Q: What surface does this binder cover on its target, a bacterial 2-amino-thiazoline-4-carboxylic acid hydrolase?

The target sequence is: MTPVGTSLSLLERRAIEAEMLLRVFDAASASVGPERAQRILEQAVDSAALAAGQAFASTALQGGPSLAHFALVLERWQEGGVLDIRDIRQDQTALRFTVTRCGYVQRYADLGVPAHLCAVFSCRRDAAFAEGYSPHLAMERQETIAEGHAACRFVFRWLP

The starting minibinder, 87 residues long, is: NPIEENKARLRPILAELEKYAEENNASVLQVLFIALLKRHIKSDDPKVRAKLKKVMEDVYKIIEKHYGDDPKYREFMELQKKALETM

The two are predicted to dock like this:
């Protein structure tokens, strides 16, 4: 029996968004060239991710945003097994983890998204989300799967 | 000229879309439609304007298909439709 009224998963929402971002990239590239087209997409992704980070921060209990509350987002990001996350470590100043498999990037490849745009459509959201979450939160990530590395290595730092 | 007249009719609709997005924590699809409309309004090339319109129609159709019953999207979709009909 097929469930009725099931909401879209995060992966499904990202797939819908990626399909449209790719179509916009193609149309805008024909108009203003691929470099400016990419800047338009980056701005749209950054704007939406920043707003999402602000919205998530507003769900924090009394005491407000914190690294511990921020870490709860990992459950949403990996919903349905879409990410393989390893080596999660957290102390009072940093959250660290490694993503060894990214279902978002896999889904984008299946949709025909060029590799250089996969980071724009998805990975870019992480930094903007952290910025929207709190001015204290800074993200570092030197390697990504979308750029051809074996893993994404994250550090989120809570700055004074 | 007809392009400038069309731009003038679209600018108020763009302003309504931007106000809605500002007030309602717009999703990436909503921000994307607004960005496309801005490019359409700025372009003087009828071929570019036609291509952008087709993409905006596709964005509307996907929003309607997946989010047609979502209150977050209903007023926005009416403004999208108004813009597309004006083009």
């Amino acid at each position: 029996m097929t469930p009725v009224g099931t909401s879209l998963s995060l992966l499904e929402r990202r797939a819908i968004e990626a399909e449209m971002l790719l179509r916009v990239f193609d149309a805008a590239s024909a108009s203003v060239g691929p470099e400016r087209a990419q800047r338009i997409l980056e701005q749209a992704v950054d704007s939406a991710a920043l707003a999402a980070g602000q919205a998530f921060a507003s769900t924090a209990l009394q005491g407000g945003p914190s690294l511990a509350h921020f870490a709860l987002v990992l459950e949403r990001w990996q919903e349905g097994g879409v990410l393989d996350i390893r080596d999660i470590r957290q102390d009072q100043t940093a959250l660290r983890f490694t993503v060894t498999r990214c279902g978002y990037v896999q889904r984008y490849a299946d949709l025909g998204v060029p590799a250089h745009l996969c980071a724009v459509f998805s990975c870019r959201r992480d930094a903007a989300f952290a910025e929207g979450y709190s001015p204290h939160l800074a993200m570092e990530r030197q390697e990504t799967i979308a750029e051809g590395h074996a893993a994404c290595r994250f550090v989120f730092r809570w700055l004074p | 000229n007809p392009i400038e007249e069309n731009k003038a009719r679209l600018r108020p609709i763009l302003a309504e879309l931007e106000k809605y997005a500002e007030e309602n924590n717009a999703s990436v699809l909503q921000v994307l439609f607004i960005a496309l409309l801005k490019r359409h309004i700025k372009s003087d090339d009828p071929k570019v304007r036609a291509k952008l319109k087709k993409v905006m129609e596709d964005v509307y159709k996907i929003i309607e298909k997946h989010y047609g019953d979502d209150p977050k999207y209903r007023e926005f979709m009416e403004l999208q439709k108004k813009a597309l009909e004006t083009m």

A: Its second and third helices cover a mostly helical patch, where the target's nonpolar Ile16, Met20, Val24 and Ala44 lie among charged residues such as Glu17, Glu19, Arg23 and Arg36. All structures and outcomes here are computed predictions, untested by experiment. Each step is compared with the reference, the best design so far.

Q: Does L36A impair binding to the target?

A: Yes, predicted binding is impaired. Leu36, on the binder's second helix, rests against target Val24. With alanine the binder cannot be placed reliably, perhaps because a methyl group is too short to reach that valine.

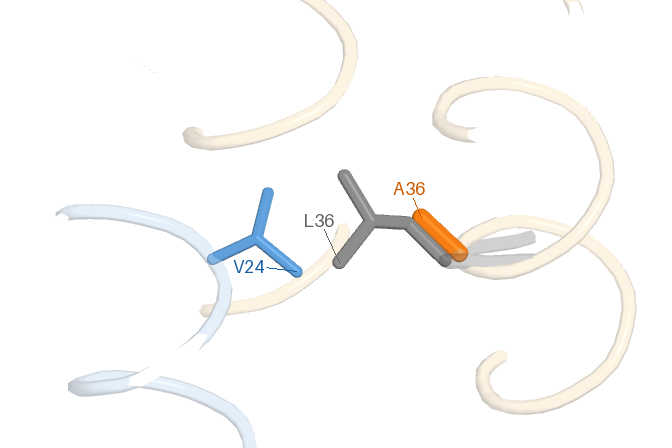
L36A beside target Val24, with the old side chain gray, the new one orange and target residues blue. Throughout, dashed lines are the polar contacts of just the one model drawn; the text goes by what most predictions agree on, which may be fewer bonds.

Q: After D58E, does binding go down?

A: Yes, it is predicted to fall. Asp58, on the binder's third helix, forms a salt bridge with target Arg23. Glutamate keeps the charge, so its extra length may be the problem, though the modelled complex is too uncertain to tell.

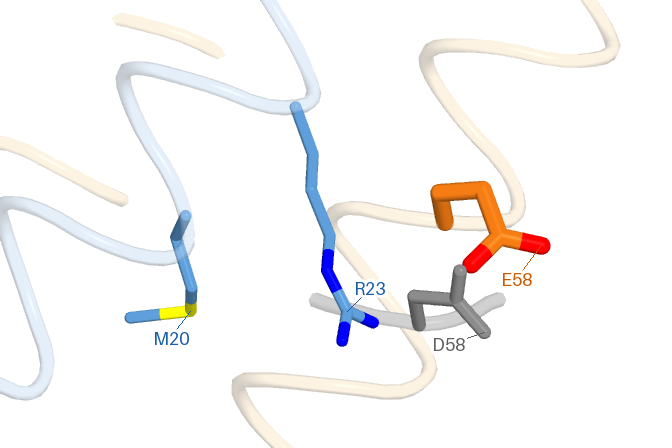
D58E with target Met20 and Arg23.

Q: With V28A, does the binder become less sticky?

A: Yes, less sticky in the model. The binder's Val28, on the second helix, sits against target Glu17, Val45 and Ala48. Alanine gives no dependable arrangement, and probably fills that space less well. The starting design remains the reference.

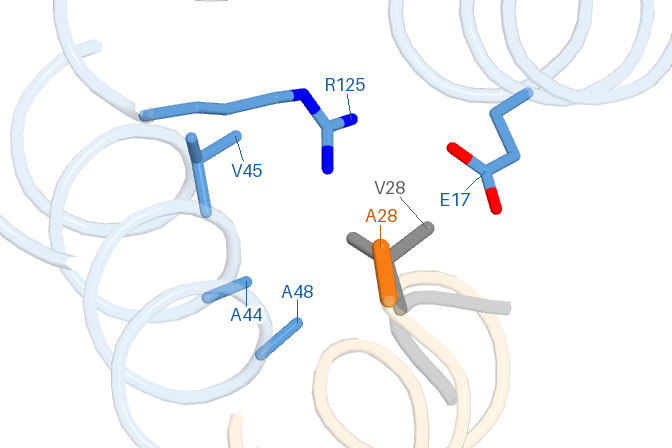
V28A with target Glu17, Ala44, Val45, Ala48 and Arg125.

Q: Would you expect I62Y and Y67F together to loosen the binder's hold?

A: No, they greatly tighten the predicted hold, and both carry forward. On the binder's third helix, Ile62 touched only target Met20. Tyrosine spreads across target Ile16, Glu19, Met20 and Arg23, hydrogen bonding to Glu19 and the backbone of Ile16. At binder position 67, phenylalanine keeps the contact with target Leu8 and adds Ile16.

Elsewhere, binder Val28, Leu36 and Lys51 gain target Ala44, Ile40 and Ser31 respectively, while binder Leu32 loses target Leu21. Broader aromatic coverage and the hydrogen bonds plausibly help, but neither edit can be credited alone.

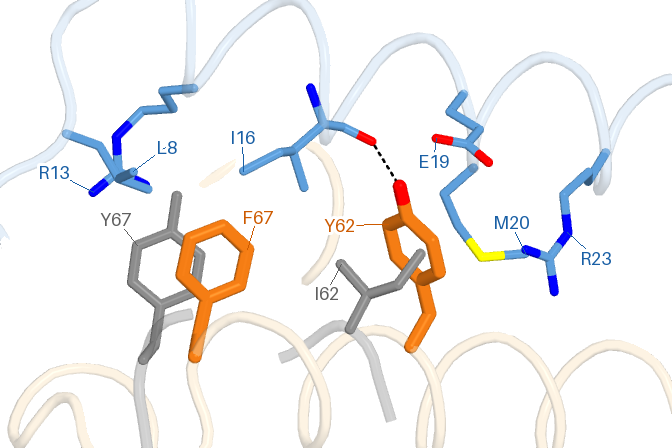
I62Y and Y67F with target Leu8, Arg13, Ile16, Glu19, Met20 and Arg23.

Q: Does K51N impair binding?

A: No, it improves predicted binding and joins the reference. Lysine and asparagine at this third-helix position both meet target Ser31, and binder Val28 loses a contact with target Leu21, so the contacts do not explain the gain.

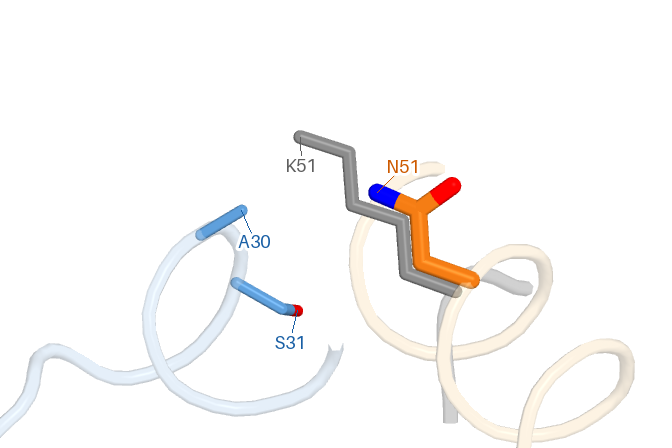
K51N with target Ala30 and Ser31.

Q: Does binding drop after V48Q?

A: Yes, computed binding drops sharply. Val48, on the binder's third helix, only grazes target Ser31 and Val32, whereas glutamine presses against that valine. Putting a polar amide against a nonpolar side chain may be costly.

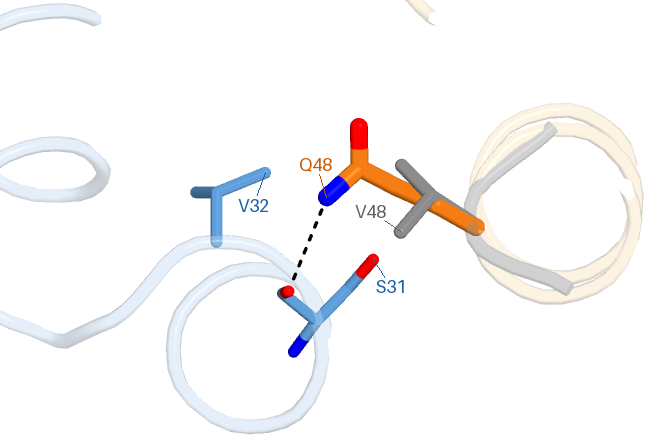
V48Q with target Ser31 and Val32.

Q: Is the V48S variant less sticky?

A: Yes, it is predicted to be less sticky. Serine brushes target Ser31 and Val32 just as valine does, so the contacts reveal little. Both polar replacements lose ground, suggesting a preference for nonpolar character here, and the binder keeps Val48.

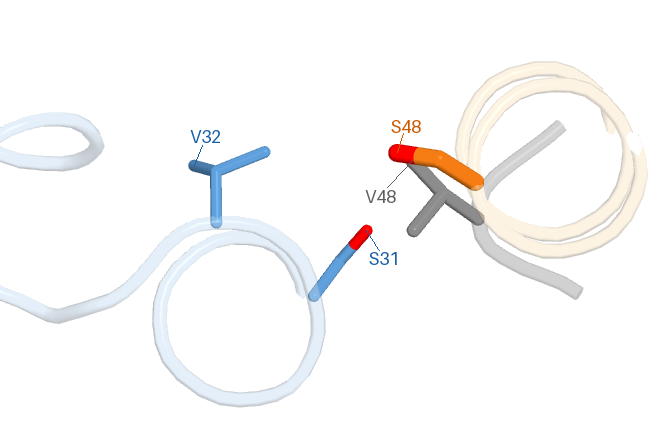
V48S with target Ser31 and Val32.

Q: Would L36D loosen the hold?

A: Yes, the expected hold is far looser. Binder Leu36 leans on target Val24, and aspartate leaves the binder's placement uncertain. Like alanine, it removes nonpolar bulk, and it may also bury a charge.

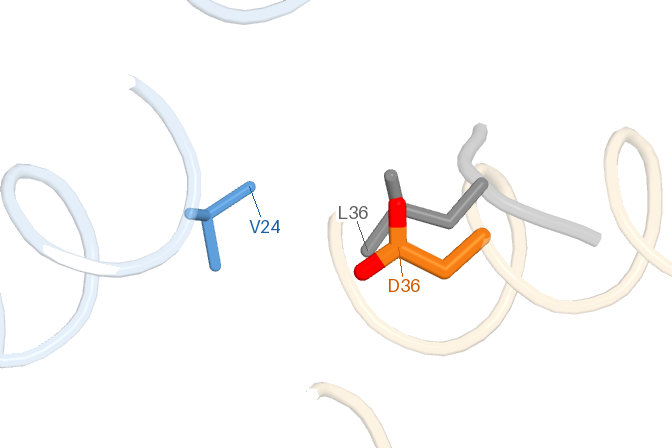
L36D with target Val24.

Q: Is binding impaired by L29Q?

A: Yes, severely, according to the prediction. Leu29, on the binder's second helix, lies against target Glu17 and Met20, and glutamine retains only Met20. Binder Val28, Leu36 and Val59 also lose target Ala44, Val24 and Met20 respectively, suggesting that a polar group here unsettles the wider interface.

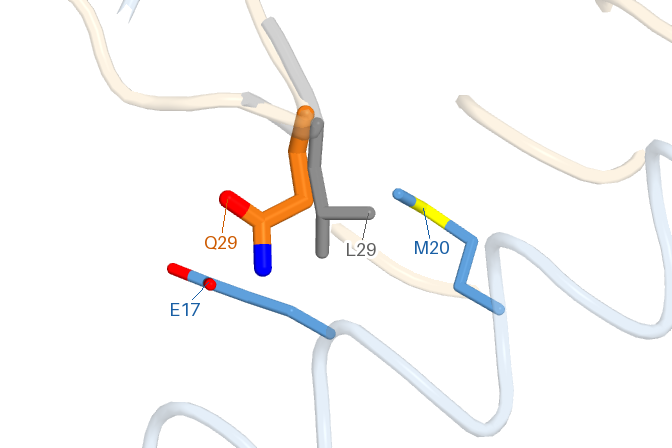
L29Q with target Glu17 and Met20.

Q: After N51Y, does binding go down?

A: Yes, predicted binding falls steeply. Binder Asn51 touches target Ser31, while tyrosine yields no trustworthy complex. Its rigid ring may be too bulky for a spot that accepts compact asparagine or flexible lysine.

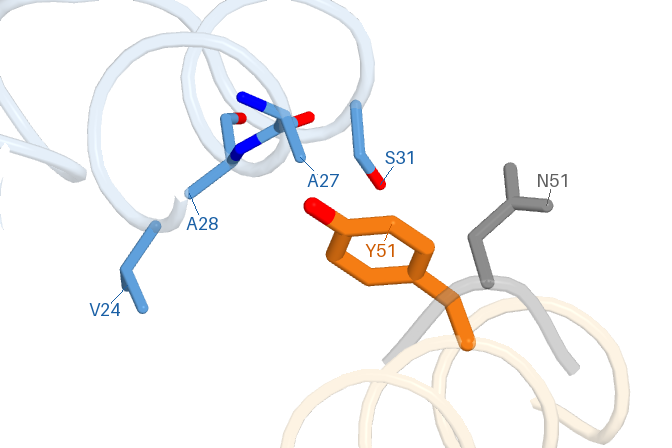
N51Y with target Val24, Ala27, Ala28 and Ser31.

Q: Does Y62N make the binder less sticky?

A: Yes, less sticky as modelled. Asparagine still reaches target Met20, but gives up the tyrosine's packing and hydrogen bonds with target Ile16 and Glu19. This supports a contribution from binder Tyr62 itself, without separating the ring's role from the hydroxyl's.

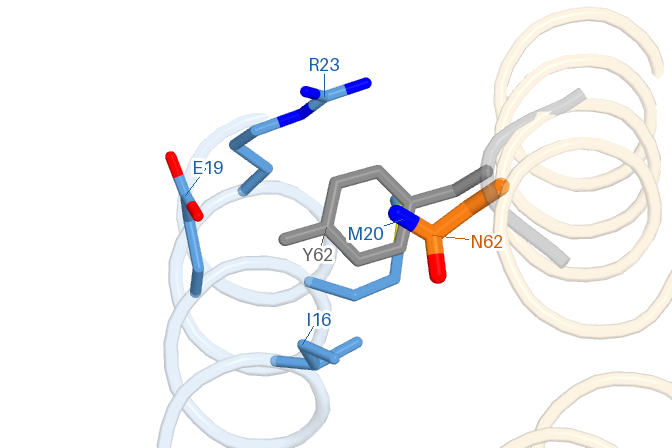
Y62N with target Ile16, Glu19, Met20 and Arg23.

Q: Would you expect V59I to loosen the hold?

A: Yes, the computed hold loosens. Val59, on the binder's third helix, contacts target Met20, and isoleucine reaches Val24 as well. However, binder Leu36 loses target Val24 and binder Val55 loses target Ala27, so the added bulk may displace its neighbours.

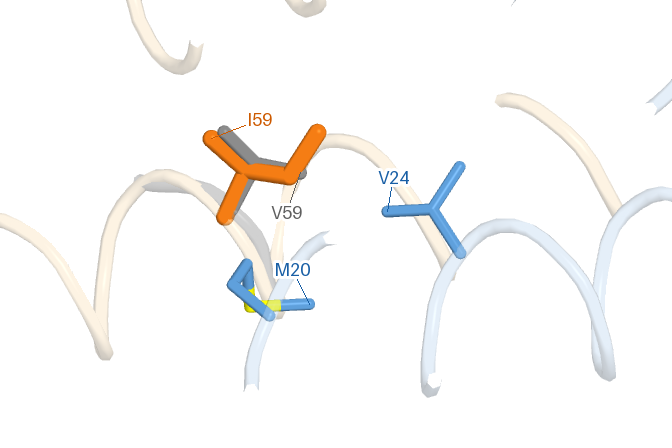
V59I with target Met20 and Val24.

Q: Does R39L impair binding?

A: No, predicted binding improves, making this the new reference. Arg39, on the binder's second helix, lies against target Arg36, bringing positive charges together. Leucine keeps that contact and adds target Val32, probably relieving repulsion while extending the nonpolar interface.

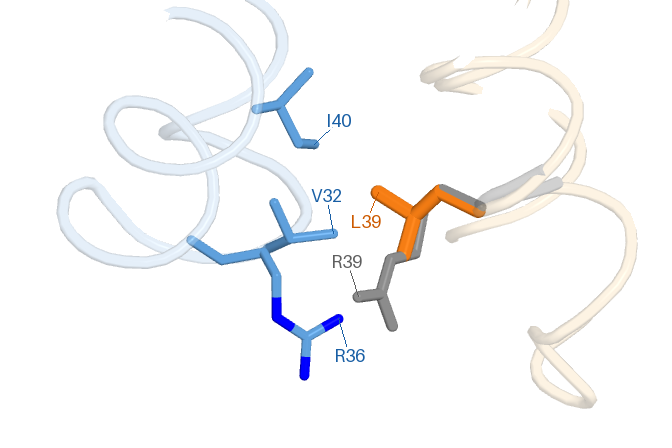
R39L with target Val32, Arg36 and Ile40.

Q: Does binding decline after N25F?

A: Yes, it declines in the model. Asn25, in a binder loop, skims target Ala51, Ala52 and Ala55. Phenylalanine instead meets target Glu17, Met20 and Leu21, and the binder shifts. Its Leu10 gains target Leu72 and Glu75, and its Ile13 gains target Phe56. Meanwhile its Val28 loses target Glu17 and Val45, and its Leu29 also loses Glu17. The new contacts apparently fail to repay those losses.

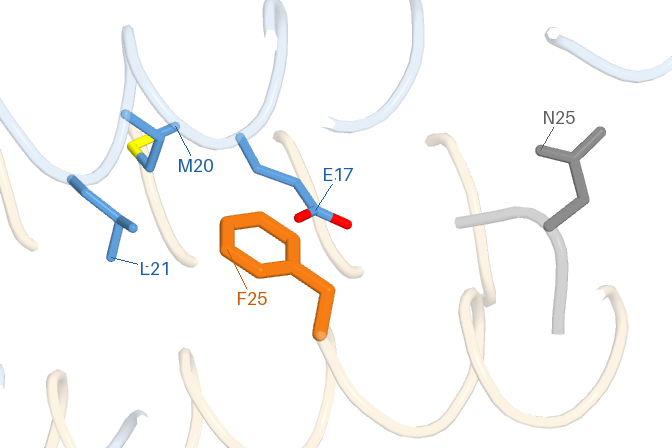
N25F with target Glu17, Met20 and Leu21, the old binder laid onto the new pose.

Q: With L29F and L32V together, is the binder less sticky?

A: Yes, it is expected to be less sticky, so the reference stands. On the binder's second helix, Phe29 keeps target Glu17 and Met20 and adds Ile16, while position 32 keeps target Val24 but trades Ala44 for Met20.

Binder Tyr62 gains target Arg23 but loses its hydrogen bond to the Ile16 backbone. Binder Phe67 trades target Ile16 for Arg13, and binder Leu39 loses target Val32. The new ring may compete for room around Ile16, but the two edits' effects cannot be separated.

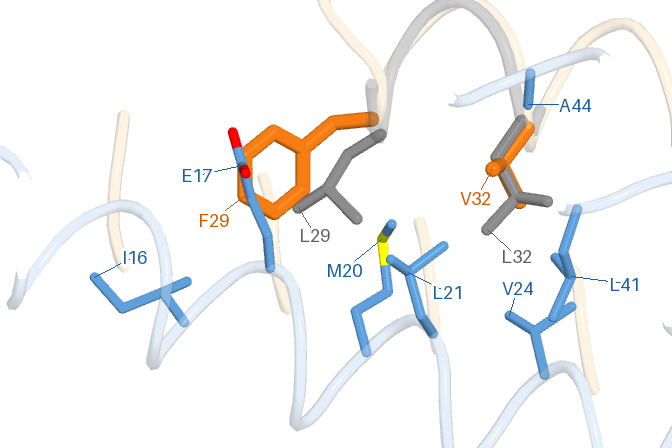
L29F and L32V with target Ile16, Glu17, Met20, Leu21, Val24, Leu41 and Ala44.

Q: Which design is best overall?

A: The one carrying R39L, K51N, I62Y and Y67F. Its predicted binding is far better than the start's, and its interface is modelled with confidence.

Its sequence is: NPIEENKARLRPILAELEKYAEENNASVLQVLFIALLKLHIKSDDPKVRANLKKVMEDVYKYIEKHFGDDPKYREFMELQKKALETM

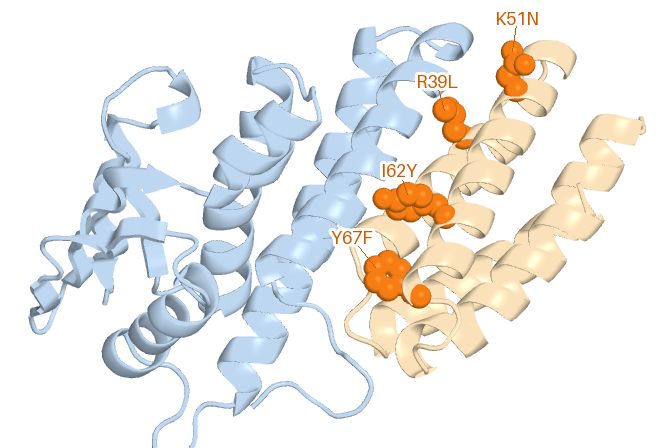
The final complex, with the target pale blue, the binder pale orange and side chains that differ from the start as orange spheres.

Q: What does this target want from a binder?

A: The predictions favor a closely fitted nonpolar core, with binder Val28, Leu29, Val31, Leu32, Leu36, Val55 and Val59 covering the patch around target Met20, Val24 and Ala44. Around target Ile16, they favor binder Tyr62, with its hydrogen bond to the target backbone, alongside His66 and Phe67. The target's arginines call for different partners: aspartate at binder position 58 for Arg23, and leucine at 39 for Arg36. Near target Ser31, asparagine at binder position 51 and valine at 48 fare best of those tried.

The predictions argue against shrinking binder positions 28, 36 or 62, putting polar groups at 29, 36 or 48, lengthening the acid at 58, or keeping a positive charge at 39. They also disfavor added bulk at 25, 51 and 59, even where it makes new contacts.